A largely nonpolar helical surface bordered by charges poses a double problem: a binder must fit the exposed hydrophobic side chains while accommodating the lysines and carboxylates beside them. The site considered here, on the chaperone modulatory protein CbpM of Coxiella burnetii, was such a surface.

Target sequence: MTKQIIKGIIIERSSPLKIDELSQAVHLRREIIIEMVEHRLIEPEGSSPTSWKFDNVCLKRAKIAASFYRDLEINMPGIAIALDLLDKIEHLEQRLRTLERFENQE

Starting nanobody: QVQLQESGGGLVQPGGSLRLSCAASGFTSGQPLMSWVRQAPGEGREWVSFIAVRIGLAYYADSVKGRFTIARDNVKNTLYLLMDSLKSDDTAVYYCAKIELISESSVRFYWGQGTQVTVSS

Structure prediction before any mutation:
Amino acid sequence: MTKQIIKGIIIERSSPLKIDELSQAVHLRREIIIEMVEHRLIEPEGSSPTSWKFDNVCLKRAKIAASFYRDLEINMPGIAIALDLLDKIEHLEQRLRTLERFENQE
Amino acid sequence: QVQLQESGGGLVQPGGSLRLSCAASGFTSGQPLMSWVRQAPGEGREWVSFIAVRIGLAYYADSVKGRFTIARDNVKNTLYLLMDSLKSDDTAVYYCAKIELISESSVRFYWGQGTQVTVSS
Repeated sequence: MTKQIIKGIIIERSSPLKIDELSQAVHLRREIIIEMVEHRLIEPEGSSPTSWKFDNVCLKRAKIAASFYRDLEINMPGIAIALDLLDKIEHLEQRLRTLERFENQE
Repeated sequence: QVQLQESGGGLVQPGGSLRLSCAASGFTSGQPLMSWVRQAPGEGREWVSFIAVRIGLAYYADSVKGRFTIARDNVKNTLYLLMDSLKSDDTAVYYCAKIELISESSVRFYWGQGTQVTVSS
């Protein structure tokens, strides 16, 4: 049975997670998720913990933040700096790969 | 297998200086984020410094800013922590860590056994 996947995006982008679902996905207590939001590591839609909706971007960042919290065991300001540095490293490395590919195709 | 080994710790008087080293062995690729983390007796771990060598950025915890310097020698594949103006509050086991971003949502950590720094008069 072949199902049609239009651009491969719709099924994997279902409903945003609520706080308890995110908590389960990253294996951290709800209170830690709240702390992550307060330190702007992740930015859900909604005005209160019970109404927050965490999209896929939030989930990906929360997984990385949880690894720092659980495995390196550092405070939230340190995690925020680490996440920003990892973002910068990734973006600059992508630019370097693009420029290198462009030069090699002369 | 990546292995990290810290050294250079010891006993020093307040106001003194030490240089910690972290030698990496095994396969290491790319330019990862590297860090120093410390743990004082009976306490949780405290982040000390991060360095992203390829982009030339280093960050420090407020408690050590202006006193500690993180540096890396890419030829020797060694990370350093230069510690000046040491205080008794700096007494801890210091760990070196390597942080690799594997995907958009996962990281891998490597760290060593630590080196003891004791600051006492």

All structures were predicted, and all changes in binding were computed from them rather than measured. Numbering is sequential along each chain, not by antibody convention. Swapped residues belong to the binder, and their contact partners to the target. Each candidate was built on and compared with the baseline, the best design up to that point.

## Candidate 1

Glutamate 104 to tryptophan replaced a CDR3 residue salt-bridged to target Lys60. The swap appeared slightly detrimental to predicted binding. Tryptophan still lay against Lys60, but packing probably did not repay the lost charge pair.

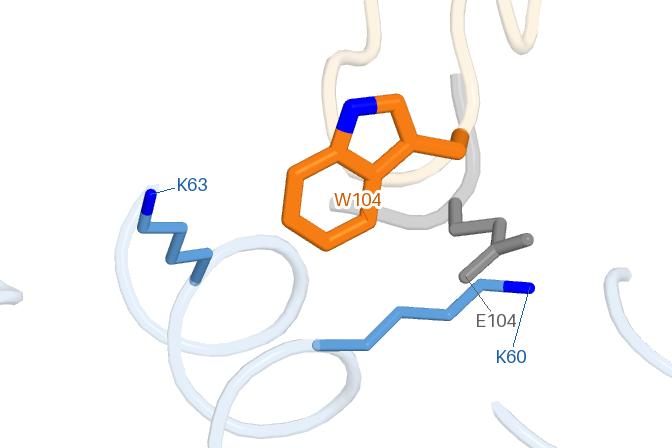
Glutamate 104 (gray) to tryptophan (orange), with target Lys60 and Lys63 (blue). Dashes in these pictures mark polar contacts in a single prediction; some don't hold up in repeat predictions, and the text doesn't count them.

## Candidate 2

Leucine 33 to isoleucine, alanine 97 to serine, isoleucine 99 to methionine and phenylalanine 109 to methionine were combined. Binder Leu33 had touched Ala82, Leu85 and Leu86, and the others the patch around target Phe68 and Leu72, Ala97 only marginally. The computed verdict was severe impairment. No reliable pose emerged, and no single swap could be blamed.

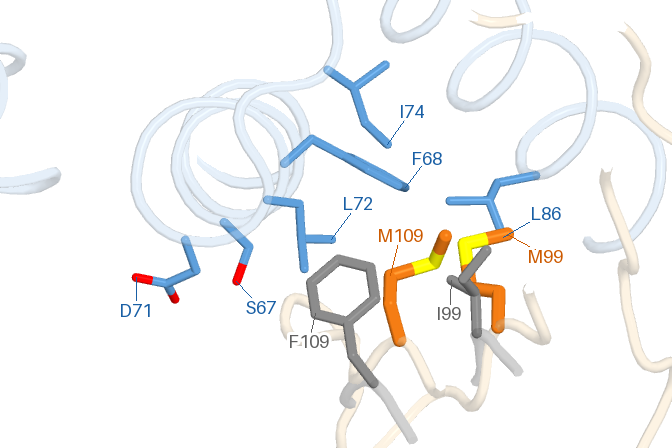
Phenylalanine 109 and isoleucine 99 to methionine, near target Phe68 and Leu72.

## Candidate 3

Leucine 33 to tyrosine altered only the CDR1 contact with Ala82, Leu85 and Leu86. Following the swap, the modelled complex showed greatly impaired binding. Its pose was uncertain, but a larger, hydroxyl-bearing ring may not have fitted this nonpolar surface.

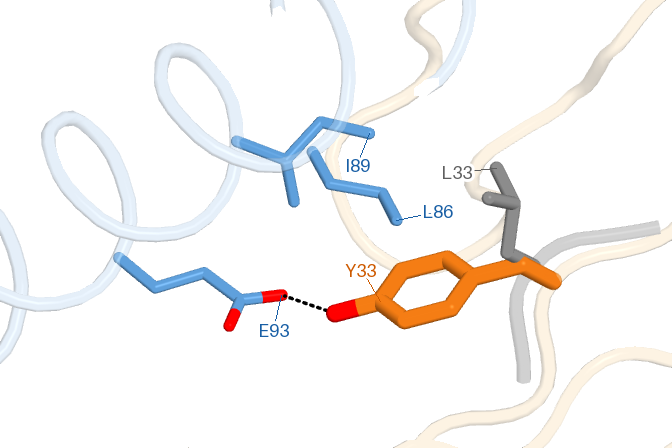
Leucine 33 to tyrosine, old binder overlaid on the new pose, with target Leu86, Ile89 and Glu93.

## Candidate 4

Phenylalanine 50 to leucine accompanied leucine 57 to valine, isoleucine 99 to glutamine and serine 103 to methionine. Binder Phe50 had spanned Phe68, Ile74, Gly78, Ala82 and Leu85; the others had met Leu85, Phe68 and, faintly, Ile64, respectively. With these swaps, predicted affinity was lower. The binder could not be placed confidently, though reduced hydrophobic coverage was a plausible cause.

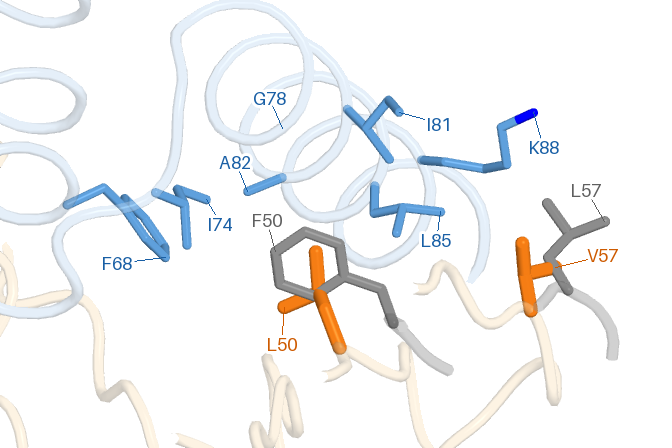
Phenylalanine 50 to leucine and leucine 57 to valine, near target Phe68, Ile74 and Leu85.

## Candidate 5

Methionine 34 to aspartate changed a CDR1 residue without a stable target contact. The predicted interface was far worse than the baseline's, with no dependable pose. This position usually faces the nanobody core, where a charge could have disturbed the fold.

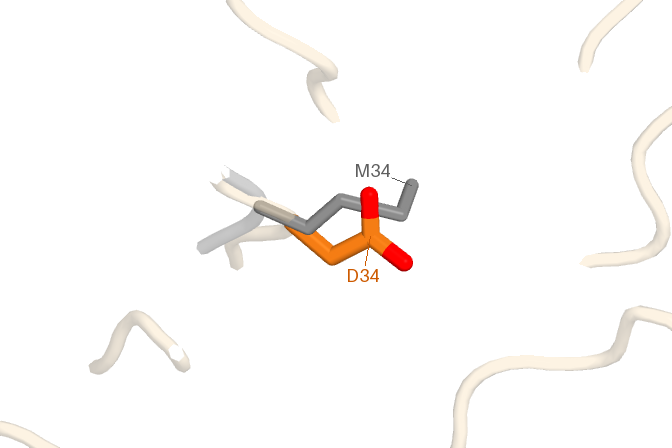
Methionine 34 to aspartate, with no target residue close enough to show.

## Candidate 6

Leucine 101 to arginine replaced a CDR3 residue resting on Leu86. Modelled target engagement improved, and the swap entered the baseline. Arginine formed a salt bridge with Asp87, suggesting that a long cationic side chain suited this acidic border. Binder Gln31 also gained a backbone hydrogen bond to Glu93.

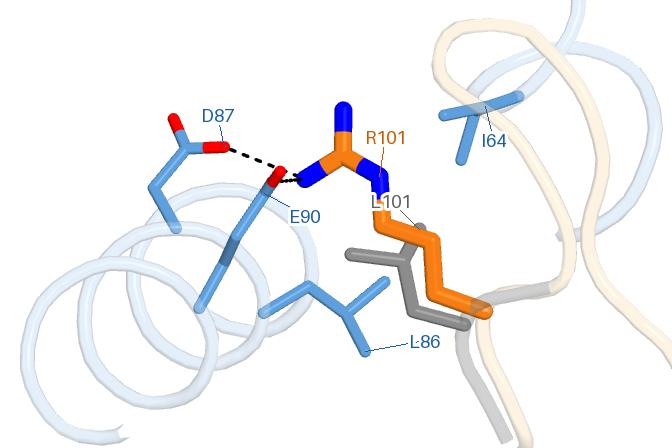
Leucine 101 to arginine, near target Leu86, Asp87 and Glu90.

## Candidate 7

Glycine 30 to asparagine and glutamine 31 to phenylalanine joined isoleucine 55 to valine and leucine 57 to proline. Binder Gly30 had grazed Glu93, Gln31 had met Ile89 and Glu93, Ile55 Leu92, and Leu57 Leu85. The set appeared beneficial to predicted binding and was carried forward.

Binder Asn30 hydrogen-bonded to Glu93, while Phe31 covered Ile89, Leu92, Glu93 and Leu96. In CDR2, Val55 added Lys88, and Pro57 made no lasting contact. Fuller coverage of this helix probably helped, although no swap was tested alone.

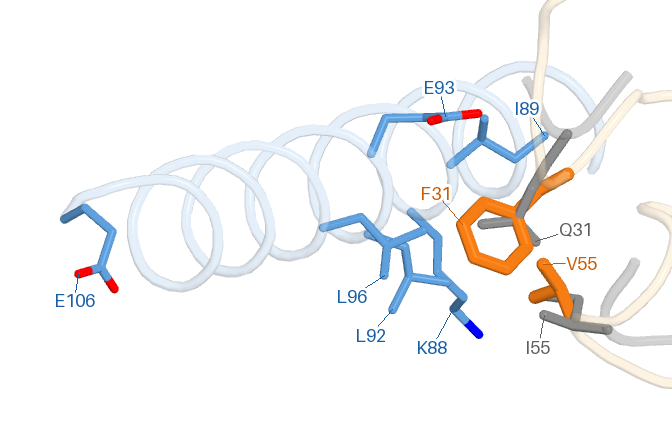
Glutamine 31 to phenylalanine and isoleucine 55 to valine, near target Lys88, Ile89, Leu92 and Glu93.

## Candidate 8

Proline 32 to valine changed a CDR1 residue with no consistent partner. The computed verdict was essentially no change, and the baseline stood. Valine only brushed Ile89; new packing elsewhere on target Leu72 may have offset binder Asn30's lost hydrogen bonds.

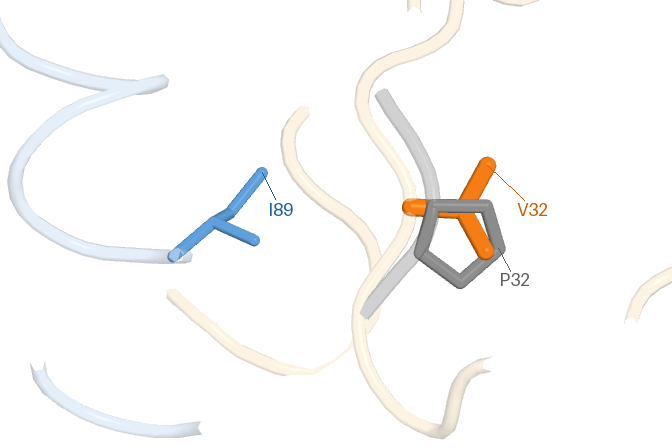
Proline 32 to valine, beside target Ile89.

## Candidate 9

Asparagine 30 to arginine, arginine 101 to phenylalanine, serine 103 to valine and phenylalanine 109 to asparagine came together. The old partners included Glu93, Asp87, Ile64 (marginally) and Phe68, respectively. Afterwards, the modelled complex showed greatly impaired binding. Binder Arg30 paired with target Glu100, Phe101 shifted to Lys60 and Ile64, and Asn109 only hydrogen-bonded to Asp71. Losing the Asp87 bridge, Glu93 bonds and aromatic packing probably outweighed these gains.

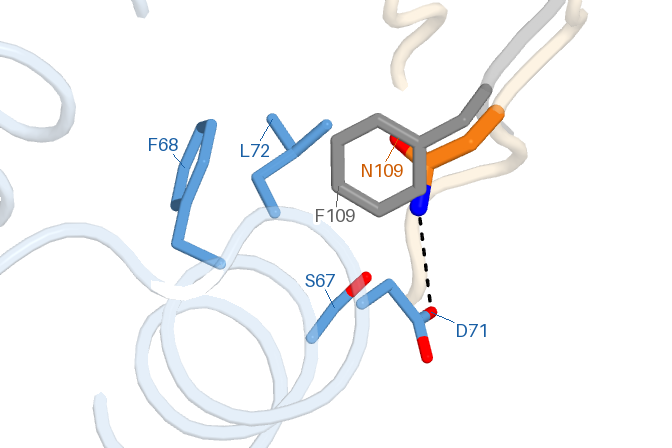
Phenylalanine 109 to asparagine, near target Phe68, Asp71 and Leu72.

## Candidate 10

Serine 105 to glutamate altered a CDR3 residue lying against Lys60 and Lys63. Once it was in the sequence, predicted affinity was about the same, and serine was retained. Glutamate bridged to Lys63, but exposed charge pairs often gain little over hydration, which may have applied here.

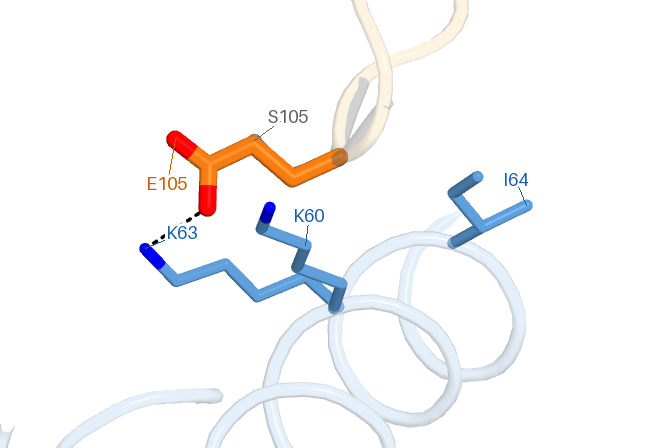
Serine 105 to glutamate, near target Lys60 and Lys63.

## Candidate 11

Phenylalanine 31 to tyrosine accompanied three reversions: valine 55 to isoleucine, proline 57 to leucine and arginine 101 to leucine. Except for proline, the outgoing residues had engaged the target helix between Leu86 and Leu96. The predicted interface was much poorer than the baseline's. Binder Tyr31 held no stable contact, Leu101 merely grazed Ile64, and Asn30 lost Glu93, suggesting a loosened hold on that helix.

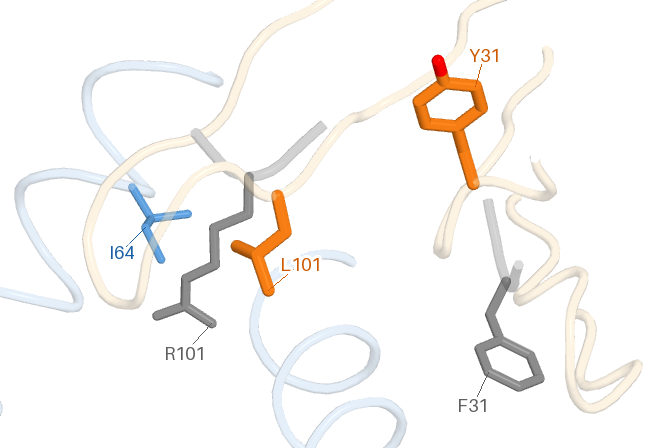
Phenylalanine 31 to tyrosine and arginine 101 to leucine, old binder overlaid on the new pose, with target Ile64.

## Candidate 12

Valine 107 to leucine enlarged a CDR3 residue touching Ile64. Modelled engagement was comparable to the baseline's, so valine stayed. Leucine also reached Ser67 and Phe68, but binder Phe109 lost Phe68, so one contact may simply have replaced another.

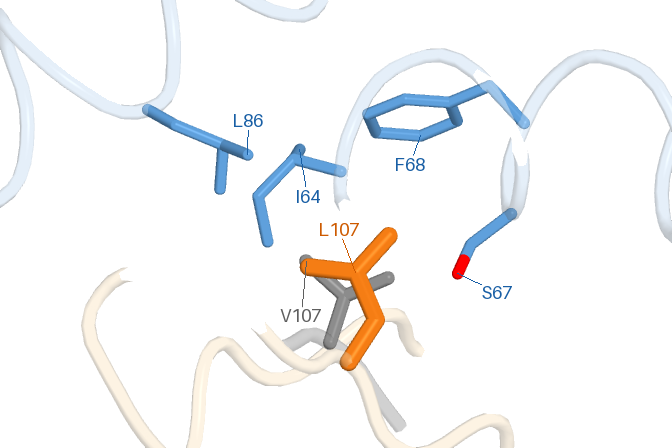
Valine 107 to leucine, near target Ile64, Ser67 and Phe68.

## Candidate 13

Valine 55 to proline replaced the CDR2 contact with Lys88 and Leu92. The swap appeared detrimental to predicted binding. Proline held neither partner, and binder Asn30 lost its bonds to Glu93, perhaps because a constrained backbone changed how the loops sat.

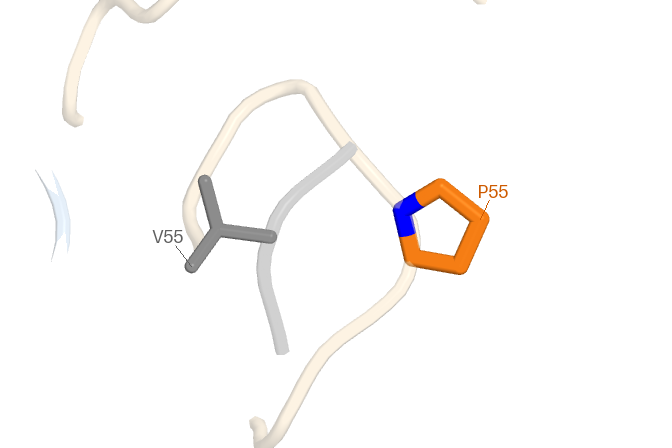
Valine 55 to proline, old binder overlaid on the new pose, with no target residue near enough to show.

## Candidate 14

Asparagine 30 to tyrosine, phenylalanine 31 to valine, valine 55 to arginine and phenylalanine 109 to tyrosine were combined. The first three had lined the target helix from Lys88 to Leu96, and the last the Phe68 patch. The computed verdict was impairment. Binder Tyr109 added hydrogen bonds to Ser67, but Tyr30 bonded to Glu93 only through backbone, Val31 kept only Ile89, and Arg55 disengaged. Thinner helix coverage was a likely cause.

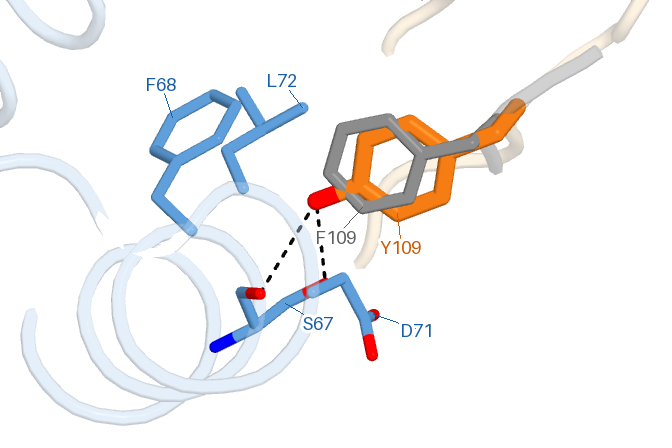
Phenylalanine 109 to tyrosine, near target Ser67, Phe68, Asp71 and Leu72.

## Candidate 15

Phenylalanine 31 to glutamine came with proline 32 to valine, arginine 54 to isoleucine and isoleucine 102 to leucine. Only the phenylalanine had held steady contacts, with Ile89, Leu92, Glu93 and Leu96. Following these swaps, modelled binding was probably impaired. Binder Gln31 hydrogen-bonded to Glu93 and Ile54 reached Leu92 and Glu93, possibly too little to replace the ring.

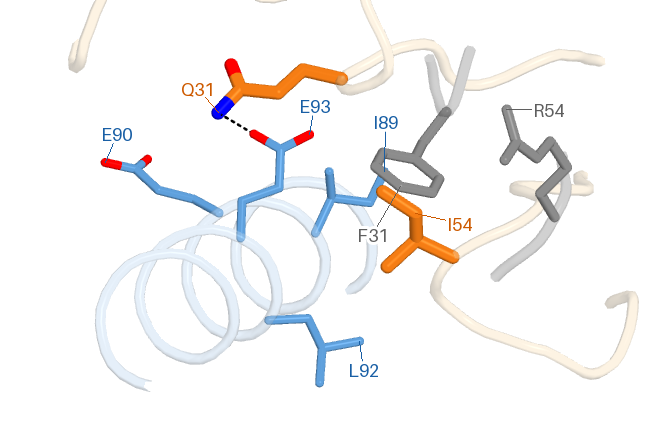
Phenylalanine 31 to glutamine and arginine 54 to isoleucine, old binder overlaid on the new pose, with target Ile89, Leu92 and Glu93.

## Candidate 16

Alanine 97 to valine enlarged a residue at the base of CDR3 that lacked a steady partner. With valine in place, predicted affinity was higher, and the swap joined the baseline. Valine only skimmed Leu72, and binder Phe31 lost Leu96, so the contacts did not explain the gain.

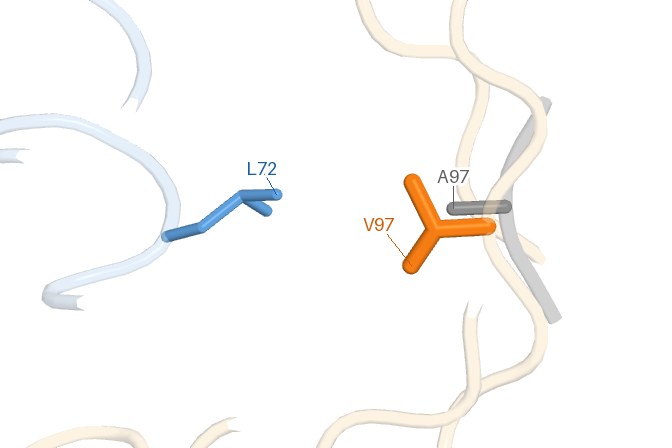
Alanine 97 to valine, beside target Leu72.

## Candidate 17

Asparagine 30 to glycine accompanied swaps of phenylalanine 31, arginine 101 and isoleucine 102 to leucine. Asparagine had bonded to Glu93, phenylalanine had covered Ile89, Leu92 and Glu93, and arginine had bridged Asp87 and now Glu90; isoleucine had no partner. The predicted interface was worse than the baseline's. Binder Leu31 and Leu101 still packed against the helix, so the lost hydrogen bonds and salt bridges plausibly mattered.

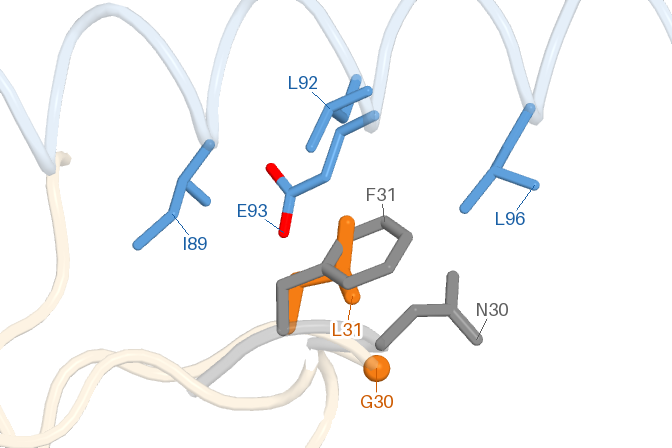
Phenylalanine 31 to leucine and asparagine 30 to glycine, near target Ile89, Leu92, Glu93 and Leu96.

## Candidate 18

Phenylalanine 109 to valine shrank a residue covering Ser67, Phe68, Asp71 and Leu72. Modelled engagement was reduced relative to the baseline. Valine reached only Leu72, apparently being too short to span the patch.

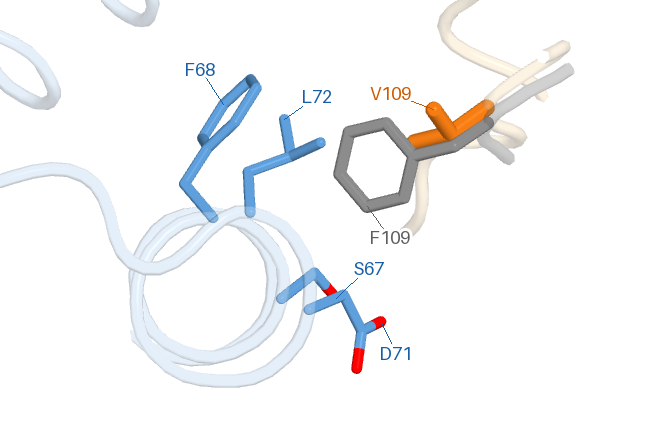
Phenylalanine 109 to valine, near target Ser67, Phe68, Asp71 and Leu72.

## Candidate 19

Valine 107 to histidine altered the contact with Ile64. The swap appeared strongly detrimental to predicted binding. Histidine touched Ile64 and Leu86, while binder Phe31 lost Ile89 and Leu92. Since leucine had been tolerated, the polarity or shape of the ring seemed a likelier cause than added size alone.

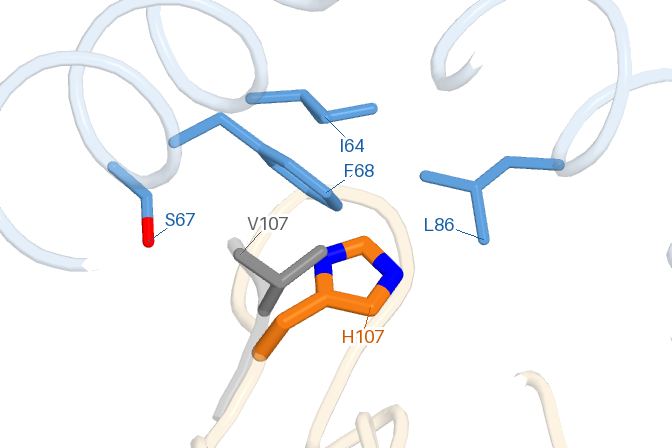
Valine 107 to histidine, near target Ile64, Phe68 and Leu86.

## What the predictions favored

The best design was candidate 16, which also carried the swaps of candidates 6 and 7 and was predicted to bind far better than the starting nanobody.

Final sequence: QVQLQESGGGLVQPGGSLRLSCAASGFTSNFPLMSWVRQAPGEGREWVSFIAVRVGPAYYADSVKGRFTIARDNVKNTLYLLMDSLKSDDTAVYYCVKIERISESSVRFYWGQGTQVTVSS

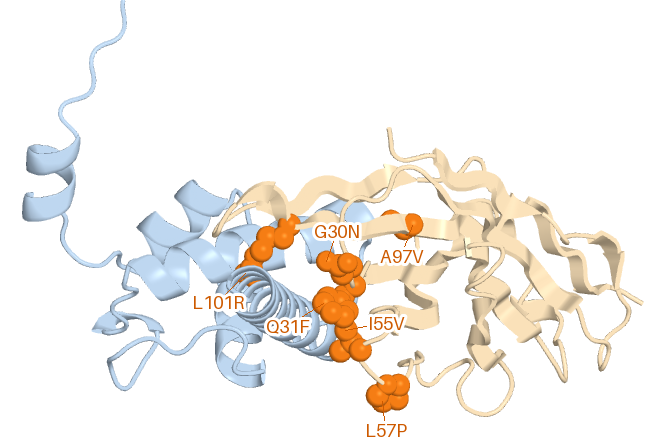
The final complex, with the target pale blue, the binder pale orange and side chains changed from the start as orange spheres.

The predictions favored a hydrophobic center. Binder Leu33, Trp47, Phe50 and Tyr59 covered the target from Ile74 to Leu86, while binder Ile99 and the aromatic Phe109 covered the patch around target Phe68. Binder position 107 accepted aliphatic valine or leucine against Ile64, and valine was preferred to alanine at 97. Further along the site, a hydrogen-bonding Asn30, aromatic Phe31 and compact Val55 on the binder were favored as a group with Pro57.

At the edges, the predictions favored complementary charge: binder Arg101 against Asp87 and Glu90 and, more weakly, binder Glu104 against Lys60. An extra salt bridge from position 105 brought no clear gain. Single swaps argued for avoiding tyrosine at binder position 33, aspartate at 34, proline at 55, histidine at 107 and a side chain as small as valine at 109.